Biochemist: The target is a phosphopantetheine-binding protein from Xanthomonadaceae: MSEDIGTIINSFIANYAGVPAESLADPDVRLDSLNIDSLGVVELLFDIEEKYAVHIDDPLQLKDLTLQELHAMVAELIERKAAEIPPAETIASAVSAGTAPAQV

The starting minibinder is: SMAKKLLKIIEMLKKDIDELKEMVKNPDSDEDDILDKAYAILKKLFKLRKAVENVENEQEAKSLRKPLRPLIKKFRKVLQAFRKKMKKKKKNQ

In silico complex, binder last:
């Protein structure tokens, strides 16, 4: 069985908010409505960054998101990271950023 | 030397995190005092993380990221210990 990003992120949220995962079924629920404190939001950020090897610039922005918005943000970060090292894009990146590999 | 200044800030935060760790271990510590210190460390840590990202010299940036990564991991461990302590307190109610 494959688990999607939303299910995994919701398991982190359930842990830090102290609620059962079933209470997170509504994608329009906001993080700031879940009685998760600012430290819990930061721990959530670190778990996401570690799990998916992504970088989230500002943890305070997470508080204003719905569950759906958070899932979409993380999915986009993962997609962007995956685009950094595809075989086809390695050539395109070399052309634009490192046209002459021996140059400075 | 900008890199030296950022390394000094890393060492200051290391001391702050060590102090927070001792506060969490101490059963007499006030929870609000722990939270206040944790928020202060959090603000400084993310400001530091952003400053390191803006370092243009890649070799200097690497030398800053190397001690910054374990600093963040140490802070995370302290927060996890605090949260575990708070969960036990709620269950005993």

Structural biologist: Every structure and change in binding here is predicted, not measured.

Biochemist: Binder Ala38, in helix 2, rests against target Leu39. Could Ala38Leu weaken the interaction?

Structural biologist: Unlikely; it should strengthen it. Leucine keeps that contact, probably filling the space better, and binder Leu79 and Arg83 gain packing. This becomes the working design.

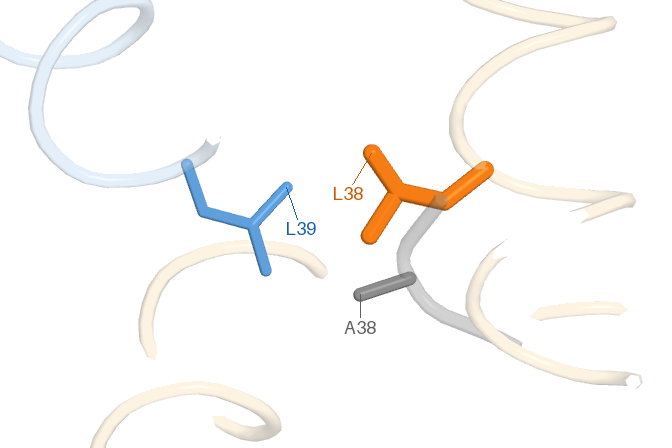
Ala38Leu beside target Leu39, with the old side chain gray, the new orange and target residues blue. Only one of the repeated predictions is pictured each time, with dashes for its possible hydrogen bonds; the description keeps to bonds found in a majority of the models.

Biochemist: Binder Leu38 contacts target Leu39. In helix 3, Ile72 grazes target Phe46, while Arg76 lies against it and pairs with target Asp47 and Glu50. Is Leu38Ala+Ile72Thr+Arg76Glu deleterious?

Structural biologist: Yes, severely, by prediction. No reliable bound arrangement emerges. Glutamate facing acids probably repels them, though the swaps aren't separated.

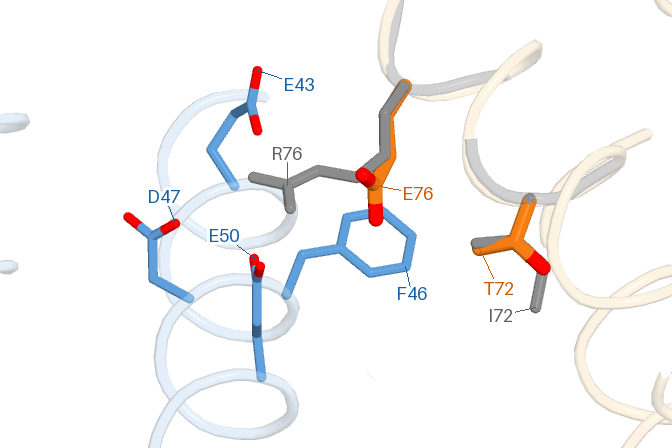
Arg76Glu+Ile72Thr overlaid on the earlier pose, near target Phe46, Asp47 and Glu50.

Biochemist: Binder Glu53 hydrogen-bonds to target His55 near Asp57; binder Leu79 touches target Leu39, Val42 and Glu43. Is Glu53Leu+Leu79Ile enhancing, neutral or detrimental?

Structural biologist: Enhancing, as modelled, so both carry forward. Leu53 packs against target His55, Ile79 against Glu43, and binder Gln80 and Arg83 gain hydrogen bonds. Removing a negative charge near Asp57 may help, but neither swap is isolated.

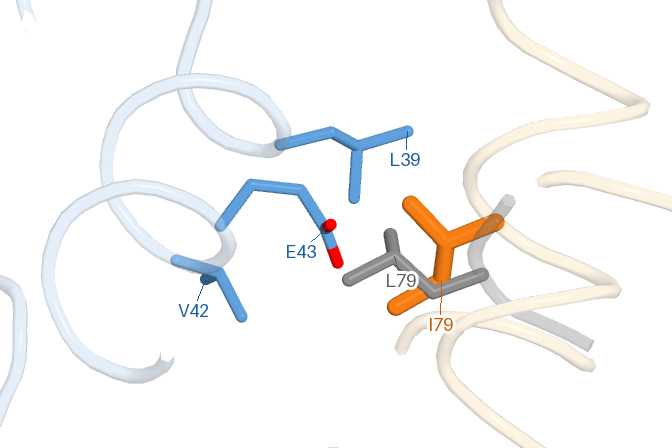
Leu79Ile with target Leu39, Val42 and Glu43.

Biochemist: Binder Leu45 brushes target Phe46; Arg76 touches it too and pairs with target Glu43, Asp47 and Glu50. True or false: Leu45Tyr+Arg76Glu binds less tightly than the working design.

Structural biologist: True, far less tightly by prediction, with no dependable pose. Both designs containing Arg76Glu fare this way, suggesting charge repulsion, although tyrosine could contribute.

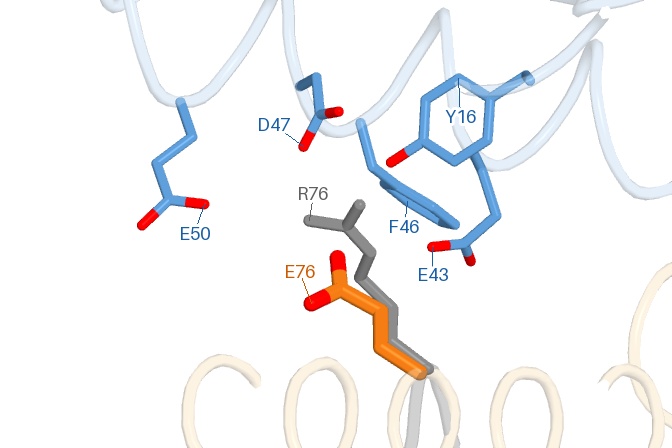
Arg76Glu overlaid on the earlier pose, near target Glu43, Asp47 and Glu50.

Biochemist: In binder helix 2, Leu35 and Ile41 make no consistent contact, and Leu42 meets target Val42. Could Leu35Phe+Ile41Phe+Leu42Ile weaken the interaction?

Structural biologist: Unlikely; it should tighten, and all three stay. Phe35 reaches target Leu39, Ile42 keeps Val42, and Phe41 remains off the interface. The added hydrophobic contact may explain the shared gain.

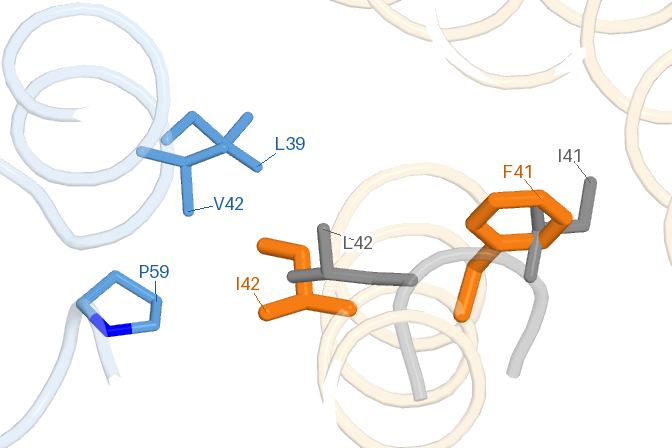
Leu42Ile+Ile41Phe with target Leu39, Val42 and Pro59.

Biochemist: Binder Arg83, in helix 3, hydrogen-bonds to target Tyr16's backbone, pairs with Asp37 and touches Leu39. The binder's loop residue Lys90 has no regular partner. Is Arg83Lys+Lys90Ala deleterious?

Structural biologist: Yes, it's predicted to be. Lys83 only skims those residues and target Gly40, while Ala90 stays clear. The lost arginine contacts are the likelier cause.

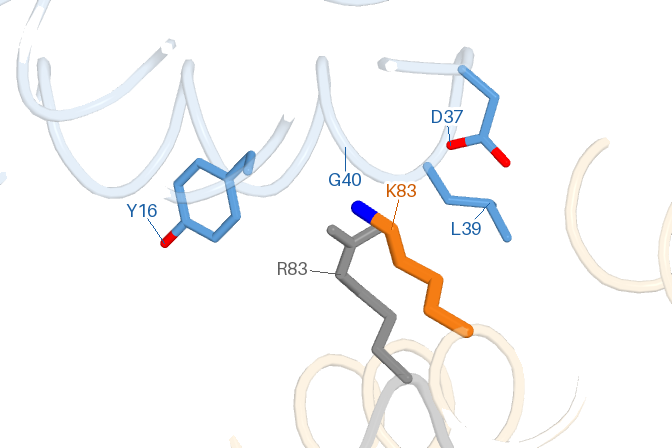
Arg83Lys with target Tyr16, Asp37, Leu39 and Gly40.

Biochemist: How would you classify Arg83Lys alone, given those same arginine contacts?

Structural biologist: Detrimental, as computed. Lysine retains the salt bridge to target Asp37 and the Leu39 packing, but loses Tyr16's backbone. Charge alone seems insufficient; arginine's broad guanidinium group can serve several partners at once.

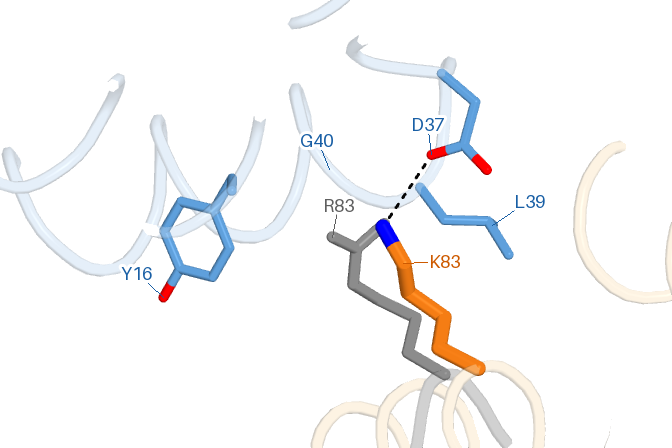
Arg83Lys alone, near target Tyr16, Asp37 and Leu39.

Biochemist: Binder Arg49, in helix 2, pairs with target Glu49 and hydrogen-bonds to His55. True or false: Arg49Leu binds less tightly.

Structural biologist: True; the predicted loss is large, and no convincing complex forms. Leucine offers neither charge nor side-chain hydrogen bonds, so this single swap probably removes a polar anchor.

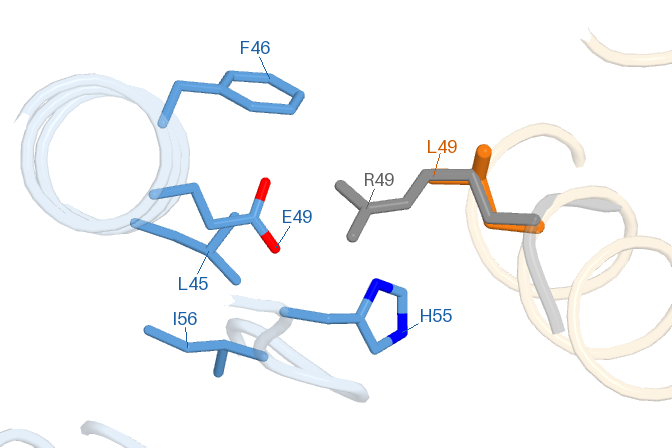
Arg49Leu overlaid on the earlier pose, near target Glu49, His55 and Ile56.

Biochemist: Binder Glu31 has no steady partner, and Arg83 holds target Tyr16, Asp37 and Leu39. Could Glu31Leu+Arg83Lys weaken the interaction?

Structural biologist: Yes, it likely does. Leu31 finds no partner either, and Lys83 makes only glancing contacts. Arg83Lys alone is unfavorable, so it could account for this.

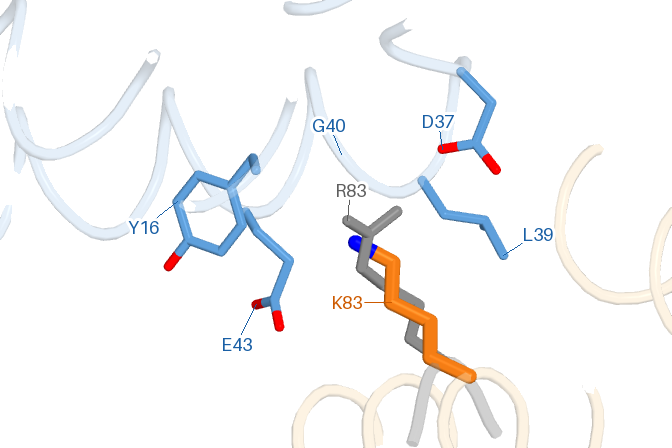
Arg83Lys with target Tyr16, Asp37, Leu39 and Glu43.

Biochemist: In helix 3, binder Phe75 grazes target Val42, and Gln80 hydrogen-bonds to target Glu43. Is Phe75Tyr+Gln80Ile deleterious?

Structural biologist: Yes, strongly, in the prediction. Tyr75 makes only faint contacts, Ile80 loses the hydrogen bond, and binder Arg83 releases target Tyr16 and Leu39. These losses plausibly add up, but I can't apportion them between swaps.

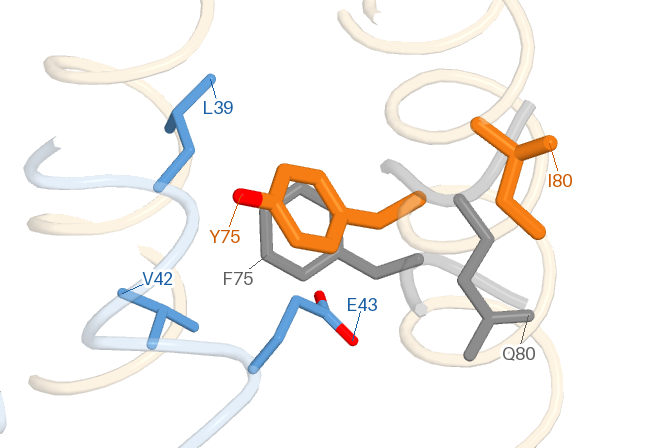
Phe75Tyr+Gln80Ile with target Leu39, Val42 and Glu43.

Biochemist: Binder Phe46, in helix 2, nestles against target Leu45, Phe46 and Pro59. Is Phe46Tyr enhancing, neutral or detrimental?

Structural biologist: Markedly detrimental, as modelled. Tyrosine hydrogen-bonds to target Glu49 and touches Phe46, Ile56 and Pro59, but loses Leu45. Despite the new contacts, a hydroxyl may be costly to bury in this hydrophobic patch.

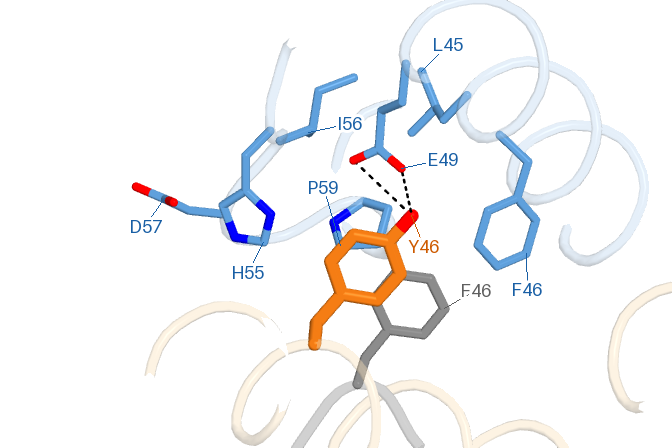
Phe46Tyr with target Leu45, Phe46, Glu49, Ile56 and Pro59.

Biochemist: Binder Lys47, next along, makes no lasting target contact. True or false: Lys47Ala binds less tightly.

Structural biologist: False; predicted binding is roughly equal. Alanine makes none either, so presumably little is at stake. The working design keeps lysine.

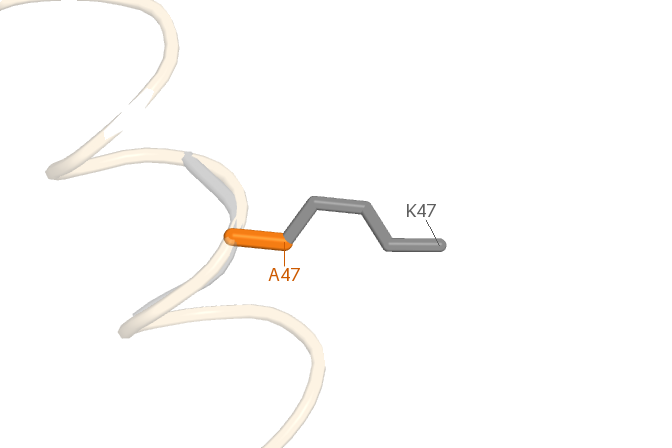
Lys47Ala, with the old binder overlaid on the new pose and no target residue close enough to draw.

Biochemist: Binder Phe35 lies against target Leu39, and Phe75 brushes target Val42. Could Phe35Ile+Phe75Trp weaken the interaction?

Structural biologist: Yes, that's expected. Trp75 spreads across target Leu39, Val42, Glu43 and Phe46, but Ile35 loses its contact, and binder Ile79, Gln80 and Phe82 lose theirs. Tryptophan may displace its neighbors, though either swap could be responsible.

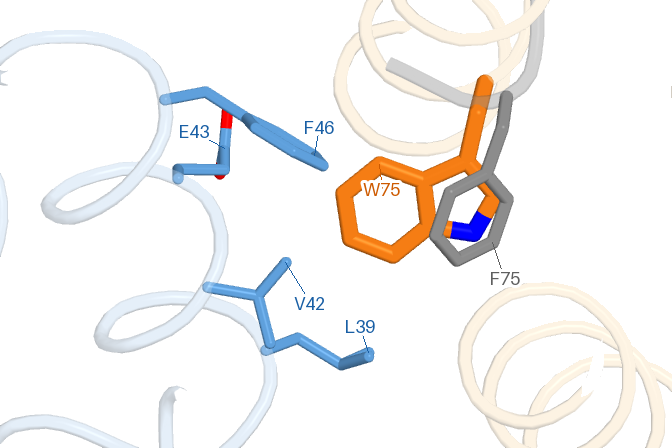
Phe75Trp with target Leu39, Val42, Glu43 and Phe46.

Biochemist: With binder Arg83 engaging target Tyr16, Asp37 and Leu39, is Arg83Pro deleterious?

Structural biologist: Yes, the computed penalty is large. Proline keeps none of those contacts and, lacking a backbone amide hydrogen, may also distort helix 3.

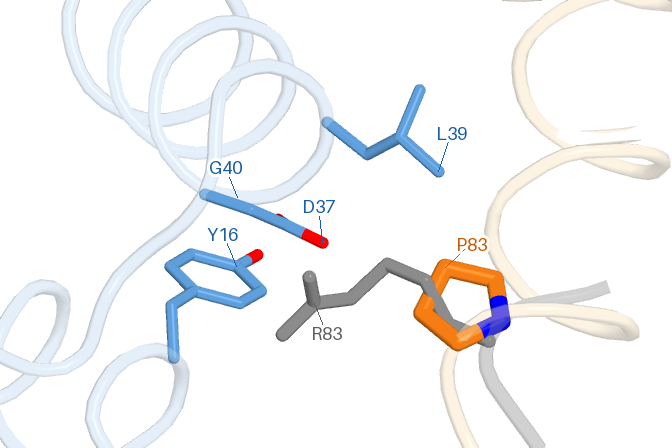
Arg83Pro with target Tyr16, Asp37, Leu39 and Gly40.

Biochemist: Binder Asp16, in helix 1, has no steady target partner; Tyr39, in helix 2, touches target Leu60. How would you classify Asp16Glu+Tyr39Glu?

Structural biologist: Enhancing, by prediction, and both join the working design. Glu39 packs against and hydrogen-bonds to target Ser38, while binder Phe35 gains target Asp37 and binder Phe46 gains target Val42. Glu16 stays clear, making Glu39 the likelier contributor, though it isn't tested alone.

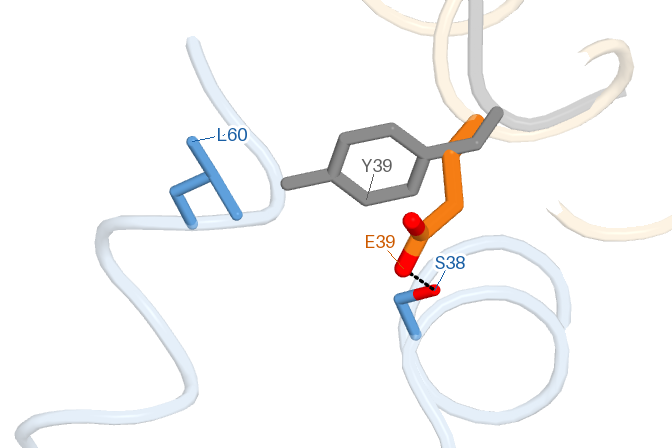
Tyr39Glu with target Ser38 and Leu60.

Biochemist: Binder Glu39 holds target Ser38, Ile42 meets target Val42, and Arg76 engages target Glu43, Phe46, Asp47 and Glu50. True or false: Glu39Ser+Ile42Leu+Arg76Lys binds less tightly.

Structural biologist: True, and by a wide predicted margin. Ser39 loses target Ser38, Leu42 keeps Val42, and Lys76 retains only Phe46 and Glu50. Binder Arg83 also leaves target Tyr16 while gaining Glu43. The thinner polar network probably matters, but no swap is isolated.

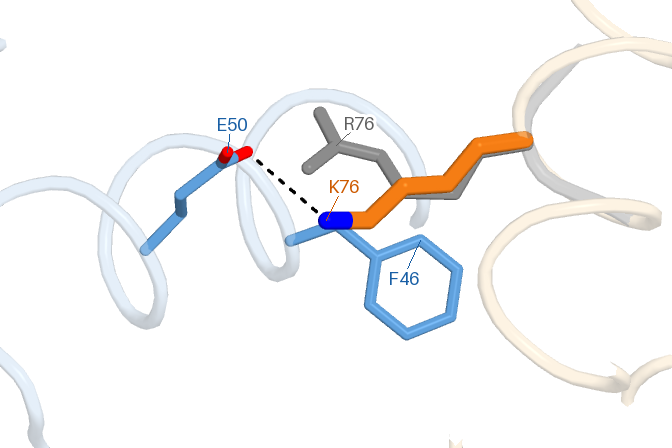
Arg76Lys near target Phe46 and Glu50, with the old binder overlaid on the new pose.

Biochemist: Which design is best overall?

Structural biologist: The one carrying Asp16Glu+Leu35Phe+Ala38Leu+Tyr39Glu+Ile41Phe+Leu42Ile+Glu53Leu+Leu79Ile, predicted with a confident interface to bind far better than the start: SMAKKLLKIIEMLKKEIDELKEMVKNPDSDEDDIFDKLEAFIKKLFKLRKAVLNVENEQEAKSLRKPLRPLIKKFRKVIQAFRKKMKKKKKNQ

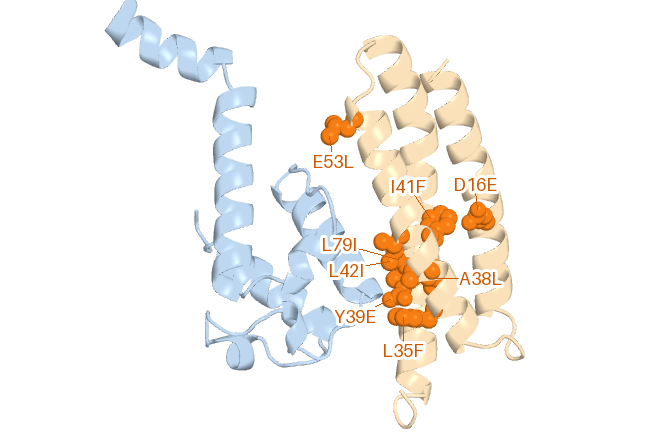
The final complex, target pale blue and binder pale orange, with side chains differing from the start as orange spheres.

Biochemist: What does this target want from a binder?

Structural biologist: The predictions favor a hydrophobic center edged with arginines. Binder Phe35, Leu38, Ile79 and Phe82 surround target Leu39, while Ile42, Phe46, Ile72 and Phe75 cover the patch around target Val42 and Phe46. Binder Arg49 pairs with target Glu49, Arg76 with Glu43, Asp47 and Glu50, and Arg83 with Asp37 and Tyr16's backbone. Binder Glu39 beside target Ser38 and Leu53 beside His55 also appear suitable, though each arrives with another swap.

Single swaps argue against tyrosine at binder position 46, leucine at 49, and lysine or proline at 83. Combined swaps suggest, less firmly, avoiding glutamate or lysine at 76 and larger rings at 75.